The target is a DUF4440 domain-containing protein from Gammaproteobacteria.

Target sequence: MSDLSDIKKTREHWYTAYFQGDTDVLQKIEASDFYVTSPKGKEDRVTRYDTIKQAMEKGKWFKTSITLEEDALEYLLNDRKAMVLGHGRTIENGAPLLEMAFEEKWVKSKSGWQVQALHLNKVS

Starting nanobody binder, numbered sequentially along the chain: EVQLVESGGGLVQAGGSLRLSCVASGIIISTRVMAWYRQPPGNERDWVATIREDDIFYADSVKGRFTVSRDNAKNTLYLQMNSLEPEDTATYYCWDHYNKIWGQGTLVTVSS

Predicted starting complex, target first:
């Protein structure tokens, strides 16, 4: 498979695992130094997985009525790096919520493509 | 208010060089995904290059000839264009991914 095809497939698995709260799968796709930045600050892997696990235990992690909608997706690739850009919004009960500009940094490792960073910003 | 102002375009002979500038206000370019696009006459805009921090990506058609850089003190993005070809003739635009904002463009004409 081409690098582009591999990233697209891995990215689909990444989203599925996230919305399912499957931190075992997330741990395989997200790099060991993975982090998220957002208007609320920076979150590392340990904090992210703890948050997901706690929400799953309380039955408060995403329900089937929530989906992700994206537009203007762009994939930019070098030999060992990629960037995925776009705008995304969650859809809850058929209604769109807050739209965010996002960028993802992907790196090619010996085990395949991994996501190293996710940056979320409000569209001003 | 976010503004992007491109400059440095002009007429150049094939094989020549130009450096374009994009001066930004209302944002800090060092924290943004910034890009160069170009629109050849009568055609749609084509992606040229994108920069985020030290990560830089180029379209295949410009790799090895074009270089993106920035000057954070001047809040300015640059496009160094070398070995120009007539096919590089286009209006060149600066783009801010987060705000979906274009500059006004600067025309580059490459004569044979």

All structures here are computed, and so is every verdict on whether a mutation strengthens, weakens or maintains binding.

## Trial 1: position 55

The binder's Asp55, in CDR2, forms salt bridges with the target's Lys81 and Lys105. What does p.Asp55Asn do?

Predicted binding is greatly reduced, and the starting sequence remains the working design. The variant cannot be placed reliably on the target. Asparagine probably gives up the attraction to the lysines while offering little in exchange.

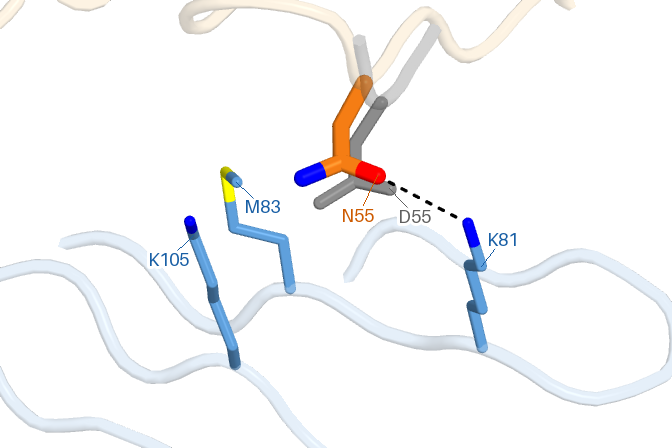
The site of p.Asp55Asn with target Lys81, Met83 and Lys105, with the old side chain gray, the new orange and target residues blue. Each close-up shows one of several predicted models, with close polar atoms joined by dashes; the description keeps to bonds found in a majority of the models.

## Trial 2: position 52

Arg52 in CDR2 touches target Met83, forms a salt bridge with Glu103 and hydrogen-bonds to His119. How does the charge reversal p.Arg52Glu fare?

It reduces predicted binding and is dropped. Glu52 pairs with target Lys105 but loses His119 and sits near the negative Glu103. That repulsion may outweigh the new salt bridge.

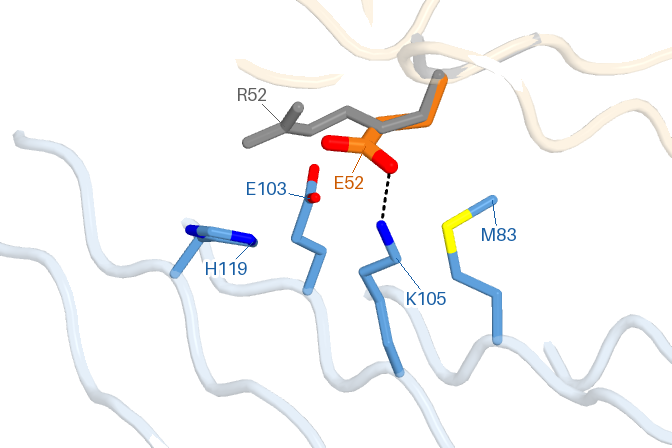
The p.Arg52Glu mutation beside target Met83, Glu103, Lys105 and His119.

## Trial 3: position 57

Phe57 in CDR2 lies against target Leu76, Leu77, Asn78, Lys81, Ala82 and Met83. What follows from p.Phe57Val?

Predicted binding is essentially unchanged, so Phe57 stays. Valine loses Leu76 and Asn78, but the binder shifts, bringing its Trp47 against target Leu77 and its Thr50 against Met83. These contacts may compensate for the smaller side chain.

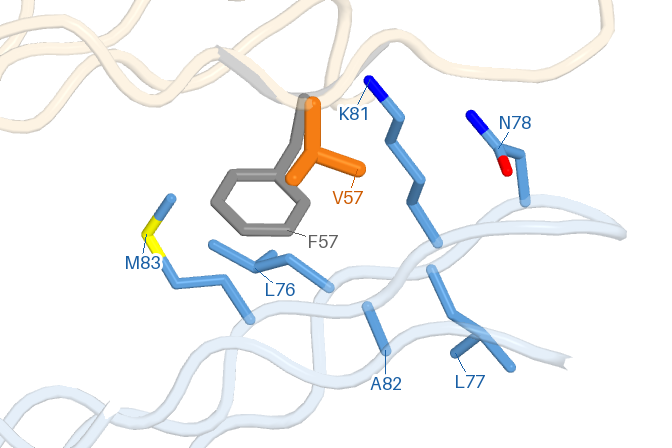
The p.Phe57Val mutation near target Leu76, Leu77 and Met83, with the old binder overlaid on the new pose.

## Trial 4: positions 55 and 98

Binder Asp55 pairs with target Lys81 and Lys105, while Tyr98 in CDR3 touches Ala101 and hydrogen-bonds to Glu103 and Asn121. What happens with p.Asp55Phe + p.Tyr98Met?

Predicted binding is greatly improved, and both mutations enter the working design. Phe55 rests against target Lys81, Ala82, Met83 and Lys105, while Met98 keeps contact with Asn121. The binder's Glu53 and Asp54 take over the salt bridges to Lys105 and Lys81, respectively. Covering the lysines' nonpolar stems while neighbors meet their charged tips is a plausible benefit, though neither mutation can be credited alone.

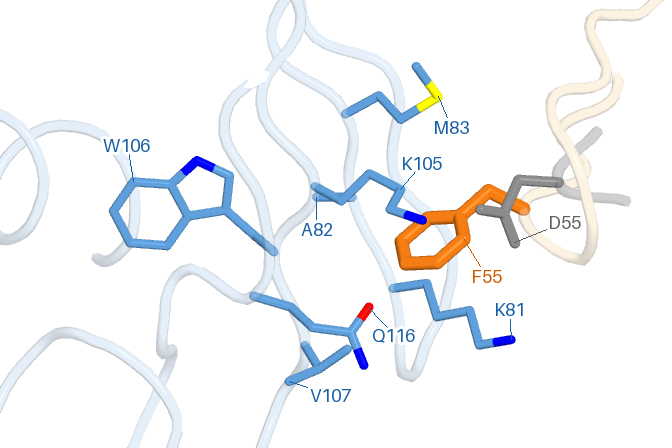
The p.Asp55Phe mutation with target Lys81, Ala82, Met83 and Lys105.

## Trial 5: positions 56 and 57

In CDR2, the backbone of Ile56 hydrogen-bonds to target Asn78, and Phe57 covers the patch from Leu76 to Met83. What is the effect of p.Ile56Val + p.Phe57Leu?

The pair reduces predicted binding and is set aside. Val56 bonds to target Lys81 instead, Leu57 misses Asn78, and binder Asp54 loses its bonds to Lys81. The smaller side chains may unsettle the loop, but their shares cannot be separated here.

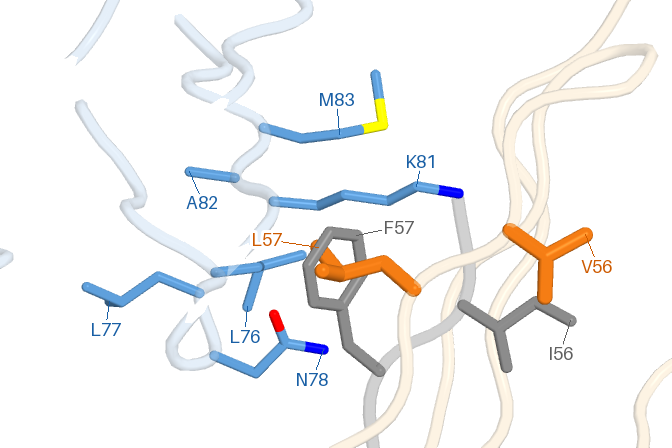
The p.Ile56Val + p.Phe57Leu mutations beside target Leu76, Asn78, Lys81 and Met83.

## Trial 6: position 55

The binder's Phe55 contacts target Lys81, Ala82, Met83 and Lys105. What comes of adding a hydroxyl with p.Phe55Tyr?

Predicted binding is reduced, and phenylalanine is retained. Tyrosine keeps those contacts and adds a hydrogen bond to the backbone of target Trp106, so the contacts do not explain the loss. Possibly the bond fails to repay the cost of stripping water from the hydroxyl.

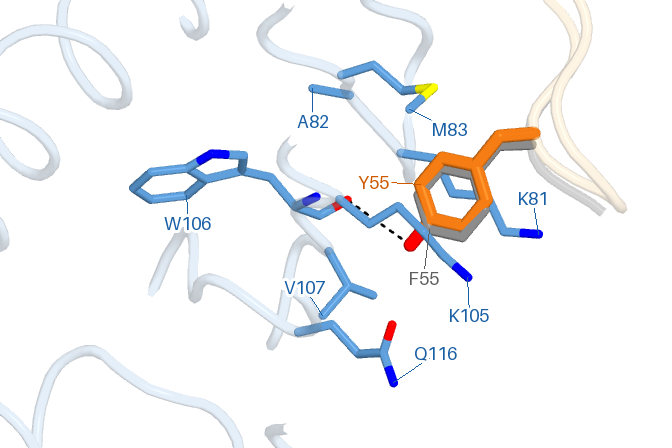
The p.Phe55Tyr mutation with target Lys81, Met83, Lys105 and Trp106.

## Trial 7: positions 50 and 57

Thr50 and Phe57 in CDR2 both touch target Leu76, with Phe57 extending to Met83. How does the design respond to p.Thr50Glu + p.Phe57Leu?

A large reduction in predicted binding rules the pair out, and no dependable arrangement of the complex emerges. A charge beside the oily Leu76 could be costly, although the leucine substitution may contribute too.

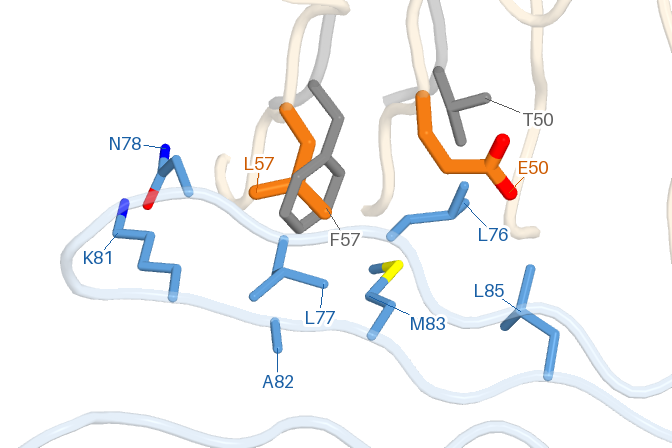
The site of p.Thr50Glu + p.Phe57Leu with target Leu76, Met83 and Leu85.

## Trial 8: position 52

Binder Arg52 touches target Met83 and bonds to Glu103 and His119, but also lies near the positive Lys105. What does p.Arg52Asn change?

Predicted binding holds about level, and the working design keeps arginine. Asn52 retains Met83 and hydrogen-bonds to Lys105. Losing the Glu103 salt bridge may be balanced by this bond and by relief from repulsion.

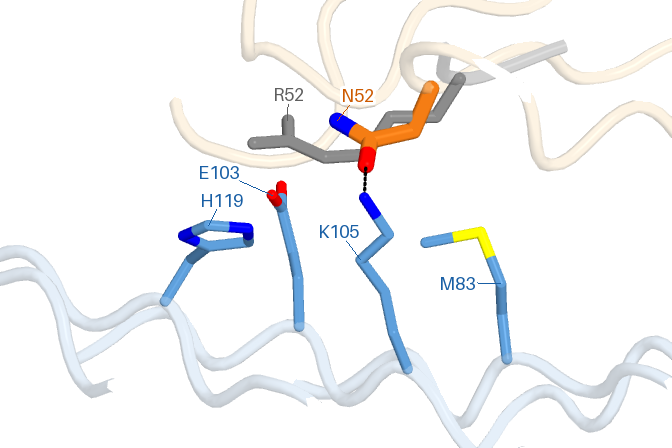
The p.Arg52Asn mutation among target Met83, Glu103, Lys105 and His119.

## Trial 9: position 33

Val33 in CDR1 sits against target Met83, Leu85 and Glu103. What results from p.Val33Tyr?

Predicted binding is sharply reduced, so valine stays. The variant has no trustworthy modelled position on the target. The ring is probably too large for the space between the binder and these target strands.

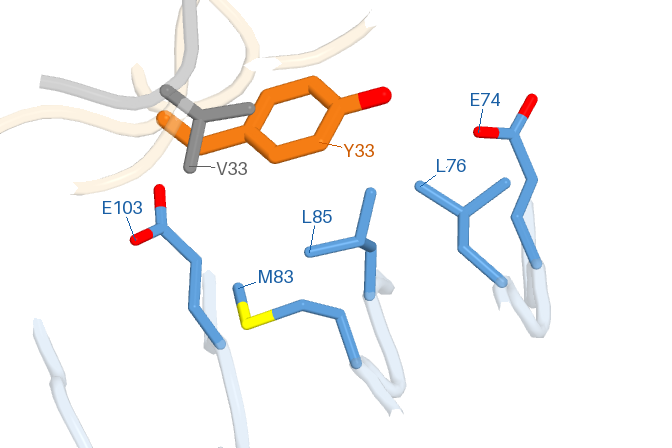
The site of p.Val33Tyr with target Met83, Leu85 and Glu103.

## Trial 10: position 57

The binder's Phe57 covers a largely nonpolar patch including target Leu76, Leu77, Ala82 and Met83. How does p.Phe57Gln compare?

It greatly reduces predicted binding and is discarded, with no convincing complex to inspect. Since valine was tolerated earlier, the polar amide is a likelier culprit than the missing ring alone.

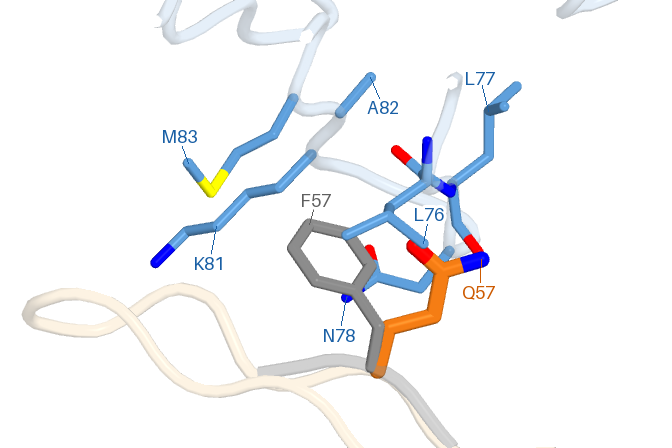
The p.Phe57Gln variant overlaid on the earlier design's pose, near target Leu76, Leu77 and Met83.

## Trial 11: position 55

Binder Phe55 lies along target Lys81, Ala82, Met83 and Lys105. What does the larger ring of p.Phe55Trp do?

Predicted binding is improved, and Trp55 joins the working design. It leaves Ala82 but reaches target Trp106 and Val107. The broader nonpolar contact appears to outweigh the loss of the bonds between binder Asp54 and target Lys81.

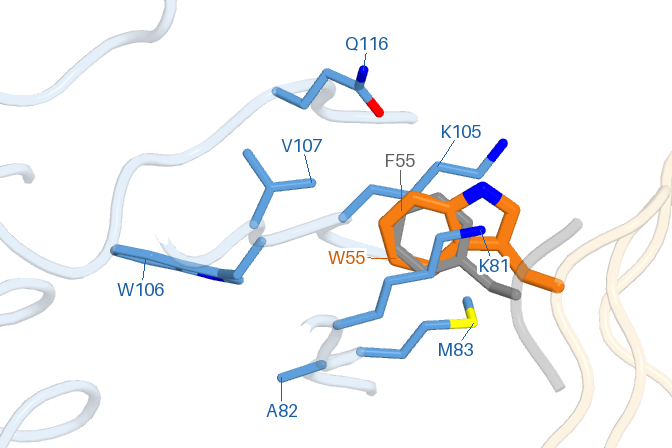
The p.Phe55Trp mutation with target Lys81, Met83, Lys105, Trp106 and Val107.

## Trial 12: positions 97 and 99

In CDR3, His97 touches target Leu85, Gly86 and Glu103 and hydrogen-bonds to Gly86, His87 and Phe102, while Asn99 has no lasting contact. What happens with p.His97Phe + p.Asn99Phe?

Together they improve predicted binding, and both are carried forward. Phe97 gives up the bonds to Gly86 and Phe102, keeps its backbone bond to His87, and adds side contacts with His87 and Ala101. Phe99 and binder Met98 now touch target Val123. More buried nonpolar surface probably helps, though each mutation's share is unknown.

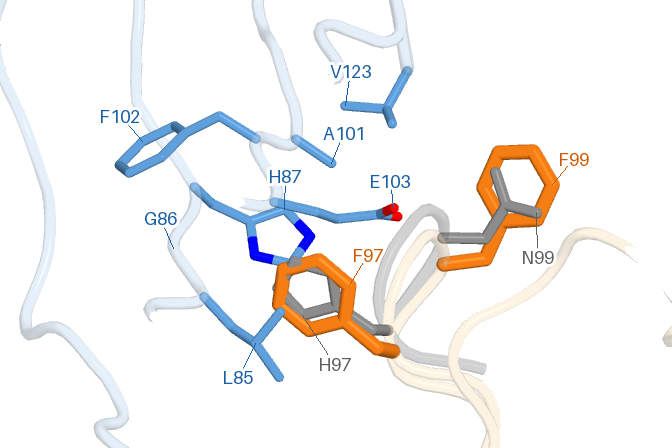
The p.His97Phe + p.Asn99Phe mutations with target Leu85, His87, Ala101 and Val123.

## Trial 13: positions 33 and 52

Binder Val33 touches target Leu85 and Glu103, and Arg52 meets Met83, Glu103 and His119. What is the outcome of p.Val33Gly + p.Arg52Tyr?

Predicted binding is much reduced, and neither is kept. Gly33 makes only a backbone bond to Glu103. Tyr52 touches Met83, Lys105 and His119 but cannot form a salt bridge, and binder Phe97 loses target Gly86 and His87. A gap over Leu85, the new ring or both may disturb the fit.

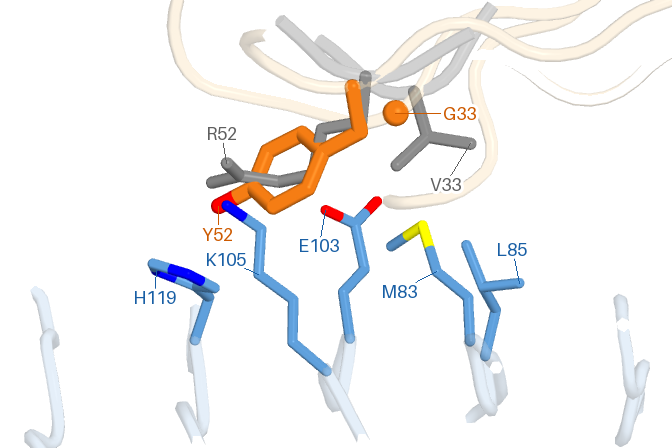
The p.Val33Gly + p.Arg52Tyr mutations near target Met83, Leu85, Glu103 and His119.

## Trial 14: position 97

The binder's Phe97 spans target Leu85, Gly86, His87, Ala101 and Glu103. How does p.Phe97Asn fare?

Predicted binding suffers a large reduction, so Phe97 remains. Asparagine retains only the Leu85 contact and the backbone bond to His87. This surface seems to reward a broad ring, which histidine and phenylalanine both supply.

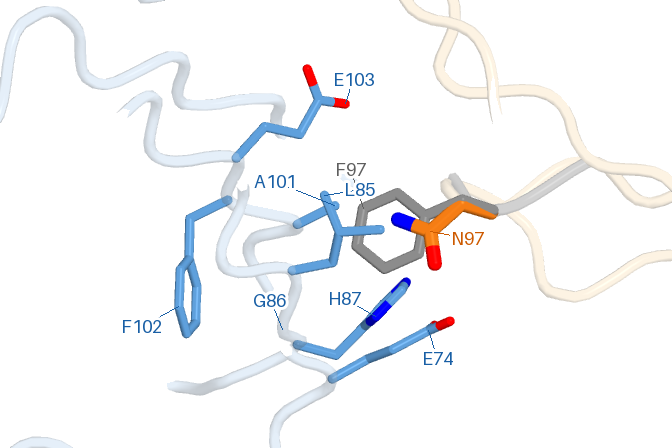
The p.Phe97Asn mutation with target Leu85, Gly86, His87, Ala101 and Glu103.

## Trial 15: positions 55 and 99

Binder Trp55 contacts target Lys81, Met83, Lys105 and Val107, and Phe99 touches Val123. What follows from p.Trp55Tyr + p.Phe99Ile?

The combination reduces predicted binding and is not adopted. Tyr55 again bonds to the backbone of target Trp106 but misses Val107, and Ile99 makes no persistent contact. Either loss could matter, although trials 6 and 11 already suggest that tyrosine trails tryptophan here.

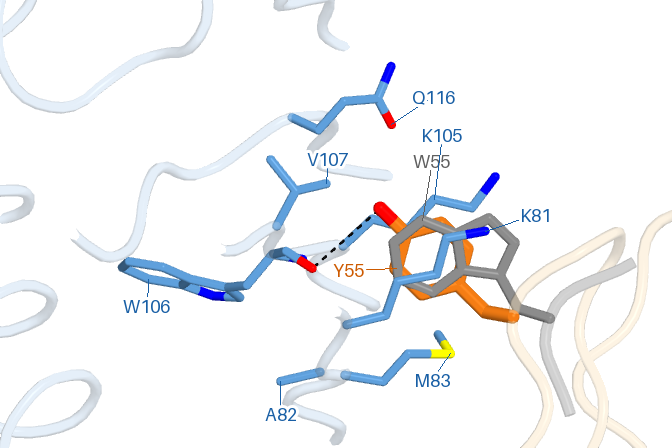
The p.Trp55Tyr mutation beside target Lys81, Lys105, Trp106 and Val107.

## Trial 16: position 57

Binder Phe57 now touches target Leu76, Leu77, Lys81, Ala82 and Met83. What does p.Phe57Leu do by itself?

Predicted binding is reduced, and phenylalanine stays. Leucine keeps only Lys81 and Ala82, while binder Trp55 loses target Val107 and Glu53 loses Lys105. Thinner coverage probably goes uncompensated here, whereas valine, in a different background, came with a shifted pose. This mutation may therefore have contributed in trials 5 and 7.

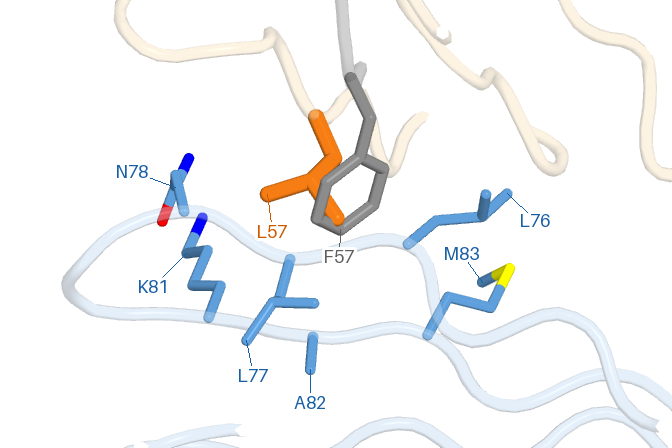
The p.Phe57Leu mutation with target Leu76, Leu77, Lys81, Ala82 and Met83.

## What the target wants

The best design overall comes from trial 12 and carries p.Asp55Trp + p.His97Phe + p.Tyr98Met + p.Asn99Phe. Its predicted binding is greatly improved over the start, and its interface is modelled with confidence.

Final sequence: EVQLVESGGGLVQAGGSLRLSCVASGIIISTRVMAWYRQPPGNERDWVATIREDWIFYADSVKGRFTVSRDNAKNTLYLQMNSLEPEDTATYYCWDFMFKIWGQGTLVTVSS

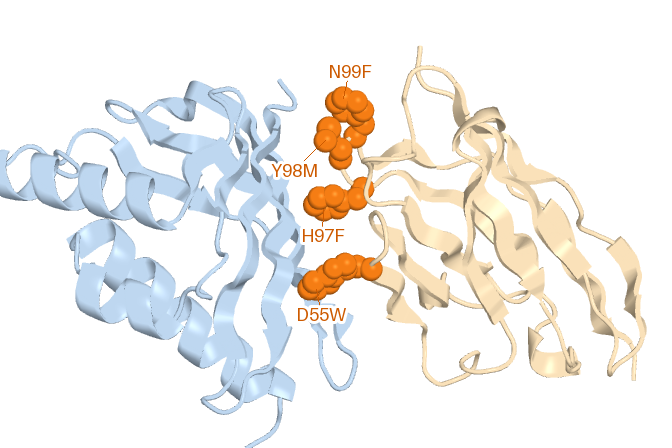
The final complex, with the target pale blue, the binder pale orange and side chains that differ from the start as orange spheres.

The predictions favor broad, mostly nonpolar coverage of the target's strands. Binder position 55 does best with tryptophan across target Lys81, Met83, Lys105 and Val107. Position 57 favors phenylalanine over the patch from Leu76 to Met83, although valine was tolerated in the starting design. Position 97 favors a ring over Leu85, His87 and Ala101. Met98 and Phe99 extend the binder to target Val123, though neither was tested alone.

Around these rings, the predictions favor keeping compact Val33 against target Leu85 and Thr50 against Leu76. Position 52 accepts arginine or asparagine, and binder Glu53 supplies a partner for target Lys105.

They disfavor asparagine or tyrosine at binder position 55, glutamine or leucine at 57, asparagine at 97, tyrosine at 33 and glutamate at 52. Glutamate at 50, glycine at 33 and tyrosine at 52 are also suspect, but each appeared only alongside another mutation.